# Designing a minibinder for a Vibrio YafO toxin

A cysteine sits among charged and polar residues on a helix of our target, a Vibrio toxin of the YafO family from a type II toxin-antitoxin system. We examine mutants of a 68-residue minibinder against this site, comparing each with the parent, the best design so far. All structures and binding effects here are computed, not measured.

Target sequence: MVQVEVYTEELLLQQLNKSEVNKLAQDFKCFKENASGNILGFNIGNPNFGKDELLTQPPQIRGILSKVHFKPNAPRSEVRRWIQAIQRGTTPTSDHILIYCSGKKNKNAYLIIDLFRPNGHKMMKNFSRLNELKINFADPFRKIF

Starting binder: SESLVAEIDSKLDRLDDLAEEIGLTEPADQVDKIVSKYKKNGETEKALRFIEAMLDIFAEIKEIQKEQ

A model of the two together, with the target as the first chain:
Amino acid sequence: MVQVEVYTEELLLQQLNKSEVNKLAQDFKCFKENASGNILGFNIGNPNFGKDELLTQPPQIRGILSKVHFKPNAPRSEVRRWIQAIQRGTTPTSDHILIYCSGKKNKNAYLIIDLFRPNGHKMMKNFSRLNELKINFADPFRKIF
Amino acid sequence: SESLVAEIDSKLDRLDDLAEEIGLTEPADQVDKIVSKYKKNGETEKALRFIEAMLDIFAEIKEIQKEQ
Repeated sequence: MVQVEVYTEELLLQQLNKSEVNKLAQDFKCFKENASGNILGFNIGNPNFGKDELLTQPPQIRGILSKVHFKPNAPRSEVRRWIQAIQRGTTPTSDHILIYCSGKKNKNAYLIIDLFRPNGHKMMKNFSRLNELKINFADPFRKIF
Repeated sequence: SESLVAEIDSKLDRLDDLAEEIGLTEPADQVDKIVSKYKKNGETEKALRFIEAMLDIFAEIKEIQKEQ
């Protein structure tokens, strides 16, 4: 059984209250613990997370930061698109993007850093911001974990 | 706690009923296994959050099936 530890940065409180951050962390923990597609027809460990990948741009953050798409709550058309992908057994995508990293020594320790929404892909073009997240949050986390 | 276990079991019953209605009994069996694993490990809060997320998704699938 995979033992997953999830930590969260205070940046999340700019968008979420503490209860919402706790729920996000628990959902993410379930997602990582079951990411091998334990649920038939759904190639995800938790239905609130979708496409999940290491970032490659800019080169300074390559292999350090990761993103995962997060289920939107609005508008209804985007919610339907997310659910229809799950129903078809495909990886859902959205423009709500969670930025995180894993530990260096412990690959099952995770830090949820920031949430880029509602235009997450546009926000990810801010390479200076991504580099700040790496330097200020991912690098210190990865020294410890 | 025994109250969280009762809530989890009640929600599993609801999921099984919903799954039968929408034709997803095999995915529901997978959910049962994961929930049982969390319960066996004493991780009742994780079990509850997991089943709640799956109930929400199954309910949304039902609504989409009605539209089709």

Every substitution is in the binder, which begins without a reliably modelled position on the target.

## 1. Position 50

True or false: tyrosine in place of Phe50 would favor binding?

Result: True, and strongly, by prediction. Tyr50, on the binder's third helix, rests against the target's loop residues Ile44 and Gly45 and hydrogen-bonds to the Ile44 backbone. The added hydroxyl may help settle this sequence into a pose, though there are no dependable earlier contacts to compare. This mutant becomes the parent.

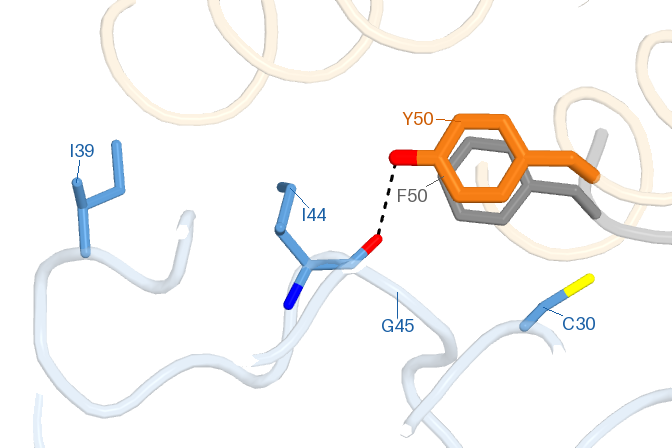
Tyrosine in place of Phe50 near target Cys30, Ile39, Ile44 and Gly45, with the old side chain gray, the new one orange and the target's residues blue. Here and below, any dashes link polar atoms that lie close in one sampled model; the description keeps to bonds found in a majority of the models.

## 2. Position 50

How would leucine in place of Tyr50 affect the bound state?

Result: The modelled bound state is greatly destabilised. Leucine still touches the target's Gly45 but loses both the packing and the hydrogen bond at Ile44. Binder Arg49 also loses its hydrogen bond to target Gln26. A short, branched hydrocarbon seems a poor fit here, and Tyr50 stays.

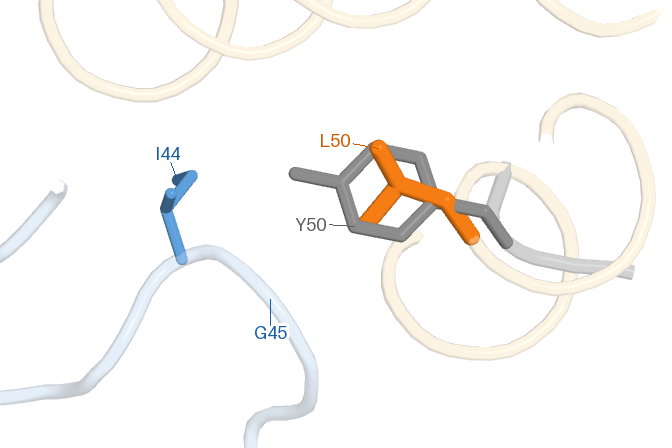
Leucine in place of Tyr50, beside target Ile44 and Gly45.

## 3. Position 24

Is tryptophan in place of Leu24 an upgrade?

Result: No, a predicted downgrade. Leu24, in a binder loop, has no lasting target contact, whereas tryptophan reaches the target's Leu40, Ile86 and Gln87. Other contacts form too, but binder Ile57 and Ile61 leave target Ile83, and binder Glu60 loses its salt bridge to target Lys71. The bulky ring may gain its foothold at their expense.

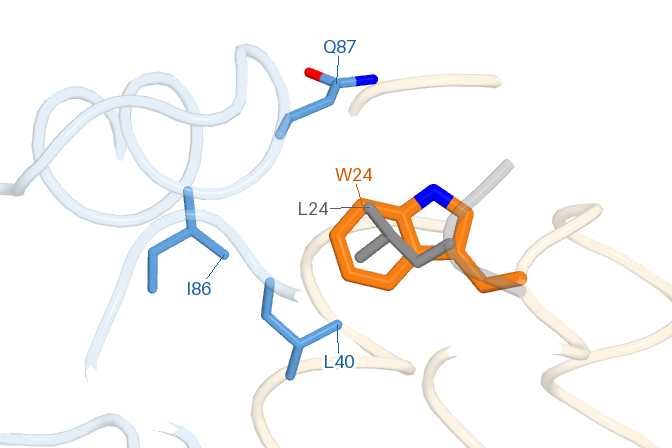
Tryptophan in place of Leu24, with target Leu40, Ile86 and Gln87.

## 4. Position 46

Does leucine in place of Lys46 compromise binding?

Result: It doesn't; predicted binding is much stronger. Lys46, on the third helix, touches the target's Cys30 and forms a salt bridge with its Glu33, but lies close to its positively charged Lys29. Leucine gives up the bridge and packs against Gln26, Lys29 and Cys30. Binder Glu43 now pairs with target Lys29, and binder Tyr38 meets Cys30. Relief from repulsion, together with a snug nonpolar fit, probably explains the gain. The new parent carries Leu46 and Tyr50.

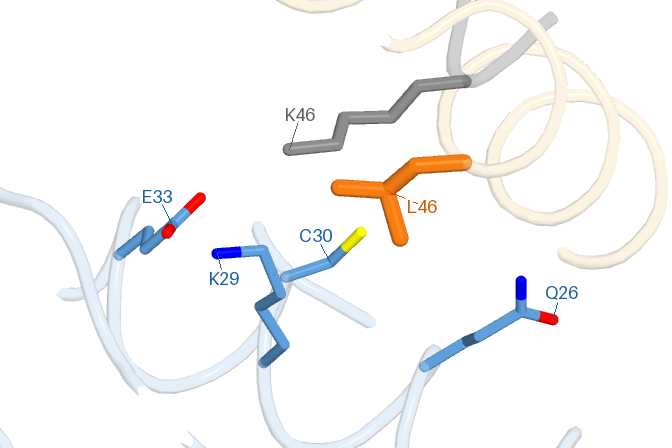
Leucine in place of Lys46, among target Gln26, Lys29, Cys30 and Glu33.

## 5. Position 57

What does arginine in place of Ile57 do to affinity?

Result: It has no discernible effect on predicted affinity. Like isoleucine, arginine lies against the target's Pro47 and Lys71. It adds a hydrogen bond to target Asn48 but brings positive charge near Lys71, and the two effects may cancel. The parent is unchanged.

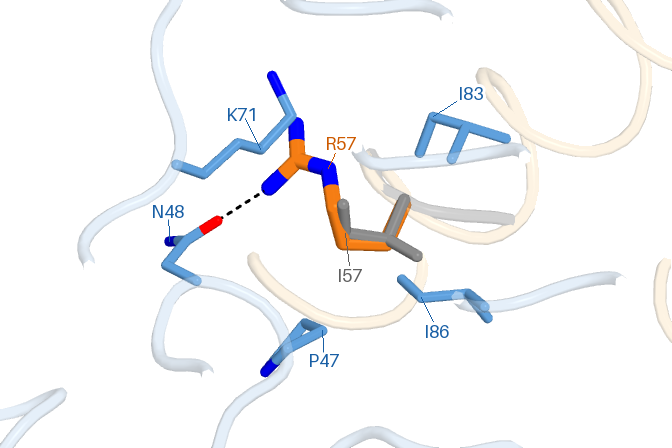
Arginine in place of Ile57, near target Pro47, Asn48 and Lys71.

## 6. Position 57

True or false: threonine in place of Ile57 would favor binding?

Result: False; predicted binding is about the same. Threonine keeps contact with the target's Pro47 and trades its Lys71 for Ile86. Three quite different side chains all reach the proline, which may be why this position is forgiving. Ile57 stays.

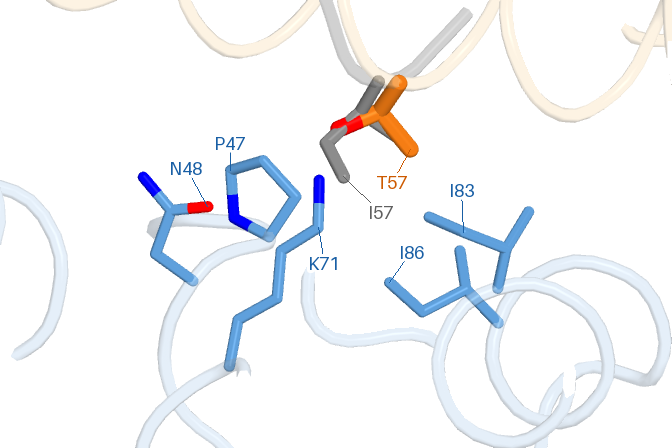
Threonine in place of Ile57, near target Pro47, Lys71 and Ile86.

## 7. Position 50

How would you characterise the impact of phenylalanine in place of Tyr50 on the bound state?

Result: The modelled bound state is essentially as stable as before. The ring still meets the target's Cys30 but loses Gly45 and the hydrogen bond to Ile44, and the binder's other packing on that loop thins. The contacts don't explain this tolerance. Yet the mutant differs from the start only by Leu46, so with that leucine present the hydroxyl appears dispensable. The parent keeps Tyr50.

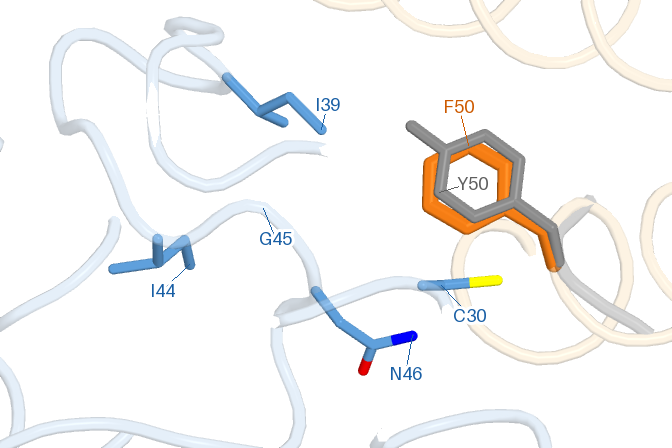
Phenylalanine in place of Tyr50, with target Cys30, Ile44 and Gly45.

## 8. Position 38

Is phenylalanine in place of Tyr38 an upgrade?

Result: No, a steep downgrade in the prediction. Tyr38, on the binder's second helix, packs against the target's Cys30 and hydrogen-bonds to its Glu33 and Asn34. Phenylalanine keeps Cys30 and picks up target Met1 but can make neither bond. This hydroxyl, serving two polar partners, appears to be an anchor.

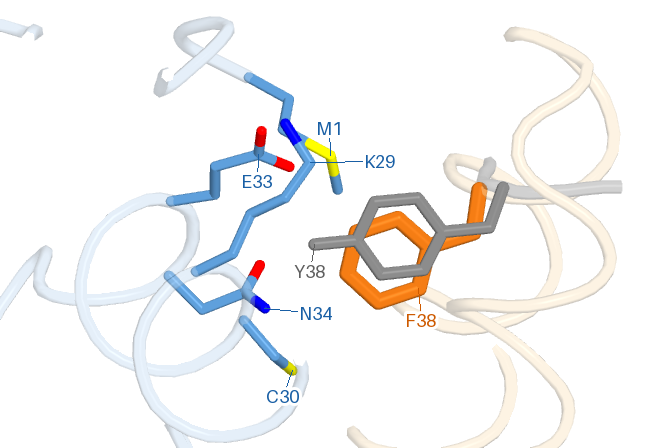
Phenylalanine in place of Tyr38, with target Met1, Cys30, Glu33 and Asn34.

## 9. Position 27

Can you tell whether aspartate in place of Pro27 compromises binding?

Result: Predicted binding is intact, though no better. Pro27, early in the second helix, touches the target's Phe42, while aspartate touches Leu40 instead. Both residues commonly suit the start of a helix, which may account for the tolerance. Pro27 stays.

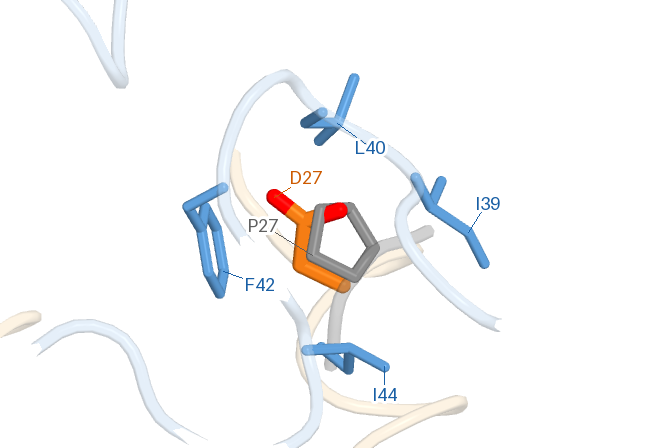
Aspartate in place of Pro27, beside target Leu40 and Phe42.

## 10. Position 67

How would you evaluate the effect of threonine in place of Glu67 on affinity?

Result: Predicted affinity decreases. Glu67, at the end of the third helix, forms salt bridges with the target's Arg76 and Arg80. Short, neutral threonine only grazes Arg80, so the lost charge pairing is the likely cause.

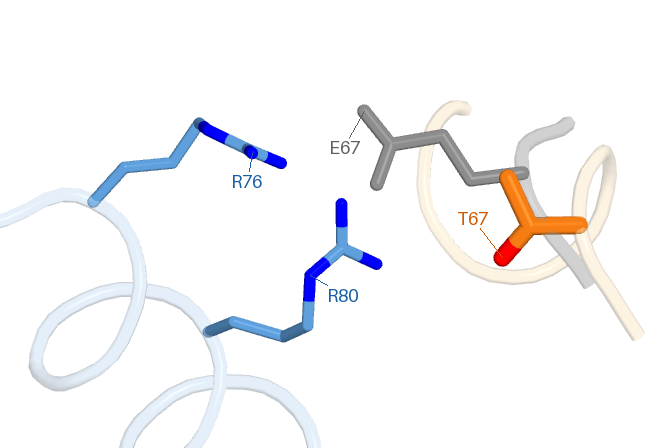
Threonine in place of Glu67, facing target Arg76 and Arg80.

## 11. Position 49

True or false: isoleucine in place of Arg49 would favor binding?

Result: False; it is predicted to disfavor binding. Arg49, on the third helix, lies along the target's Lys23 and Gln26 and forms a salt bridge with its Asp27. Isoleucine keeps only Gln26. It has lost both reach and charge, and this mutant alone cannot separate the two.

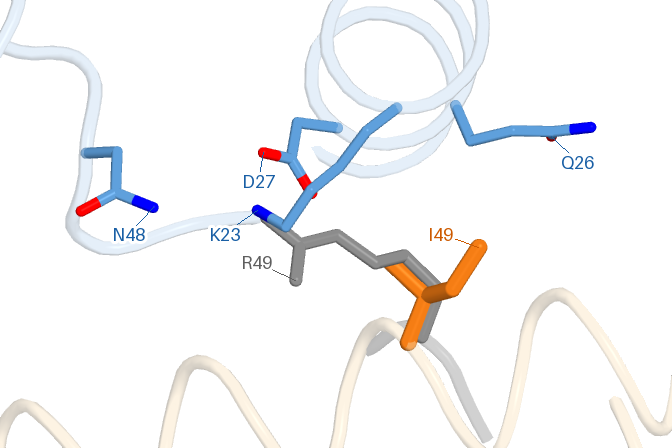
Isoleucine in place of Arg49, near target Lys23, Gln26 and Asp27.

## 12. Position 49

What happens to the bound state with methionine in place of Arg49?

Result: The modelled bound state is destabilised. Methionine is long enough to preserve packing on the target's Lys23 and Gln26, but cannot pair with Asp27. Binder Glu60 also loses its bridge to target Lys71. Both neutral replacements lack the Asp27 salt bridge, suggesting that charge matters here. Arg49 stays.

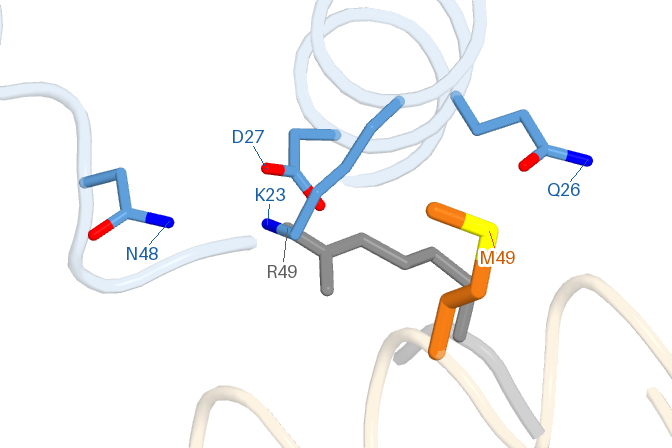
Methionine in place of Arg49, near target Lys23, Gln26 and Asp27.

## 13. Position 46

Is valine in place of Leu46 an upgrade?

Result: No, a computed downgrade. Valine still touches the target's Lys29 but falls short of Gln26 and Cys30. Being neutral is apparently not enough: leucine's extra length seems needed to cover the patch, and the parent retains it.

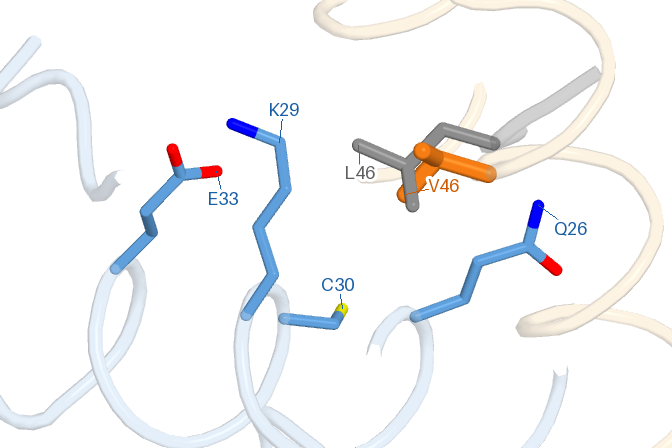
Valine in place of Leu46, with target Gln26, Lys29 and Cys30.

## 14. Position 50

Does glutamine in place of Tyr50 compromise binding?

Result: No, predicted binding holds roughly level. Glutamine keeps the target's Cys30, loses Gly45, and hydrogen-bonds to Asn46 rather than the Ile44 backbone. A ring is thus not required in this parent. All three side chains tolerated alongside Leu46 touch Cys30, which may be what counts; leucine did not, but it was tried only alongside Lys46. Tyr50 stays.

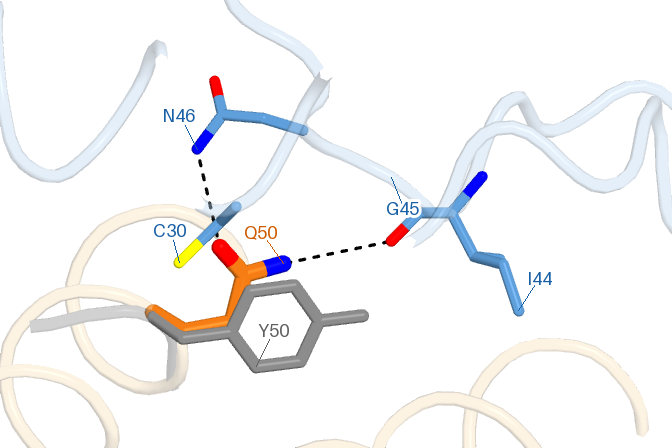
Glutamine in place of Tyr50, with target Cys30, Ile44, Gly45 and Asn46.

## 15. Position 45

What is the effect of aspartate in place of Glu45 on affinity?

Result: Predicted affinity shows no clear change. Either acid only brushes the target's Gln26, so shortening this third-helix side chain probably disturbs little. Glu45 stays.

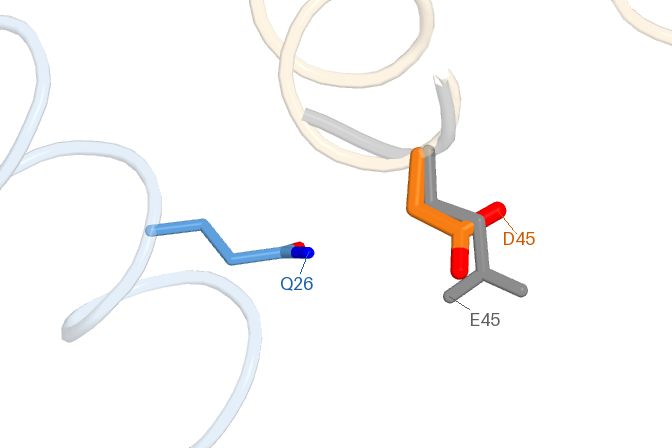
Aspartate in place of Glu45, near target Gln26.

## 16. Position 61

True or false: glutamine in place of Ile61 would favor binding?

Result: False; it is predicted to disfavor binding strongly. Ile61, on the third helix, packs against the target's Ile83. Glutamine instead touches and hydrogen-bonds to target Gln87, while the salt bridges from binder Glu60 to target Lys71 and binder Glu67 to target Arg76 disappear. The hydrophobic contact may hold this end of the helix in register, a job the new hydrogen bond seems unable to do.

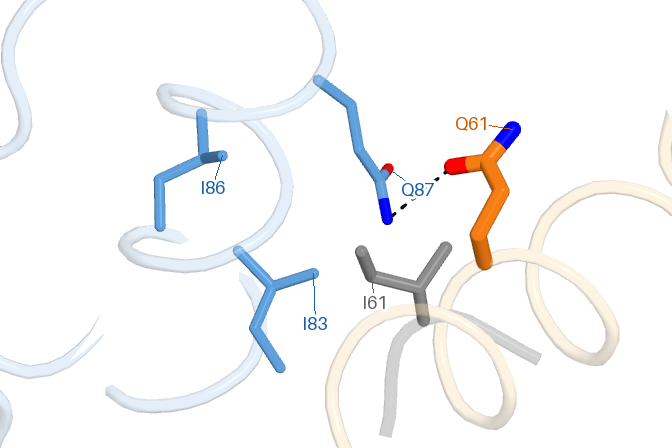
Glutamine in place of Ile61, with target Ile83, Ile86 and Gln87.

## What this target wants from a binder

The best design is mutant 4, with tyrosine in place of Phe50 and leucine in place of Lys46. It is predicted to bind far better than the start, through a confidently modelled interface.

Final binder: SESLVAEIDSKLDRLDDLAEEIGLTEPADQVDKIVSKYKKNGETELALRYIEAMLDIFAEIKEIQKEQ

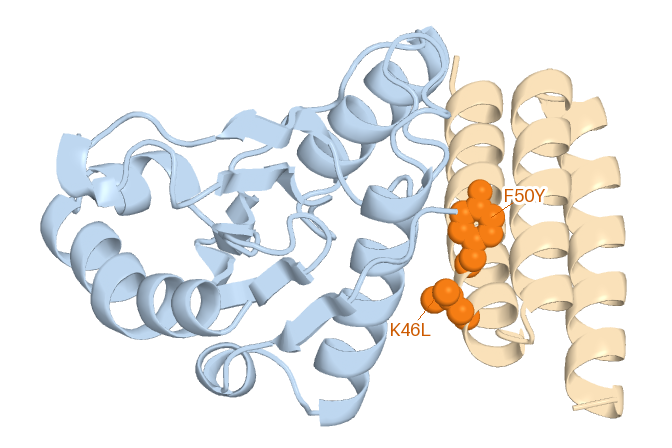
The final complex, with the target pale blue, the binder pale orange and the side chains that differ from the start as orange spheres.

Around the target's Cys30, the predictions favor leucine at binder position 46 for nonpolar coverage and tyrosine at 38 for hydrogen bonds to target Glu33 and Asn34. With Leu46 present, position 50 accepts tyrosine, phenylalanine or glutamine. Farther along, they favor hydrophobic Ile61 against target Ile83. They also favor complementary charges: binder Arg49 opposite target Asp27, and binder Glu67 opposite target Arg76 and Arg80.

Binder positions 27, 45 and 57 tolerate the replacements tried. Binder Gln30, Val31, Ile34 and Met54 pack against target Ile44 in the model, but their importance is untested.

The predictions argue against lysine or valine at binder position 46, removing the hydroxyl at 38, neutral replacements at 49 or 67, and glutamine at 61. They also disfavor tryptophan at 24 and, at least alongside Lys46, leucine at 50.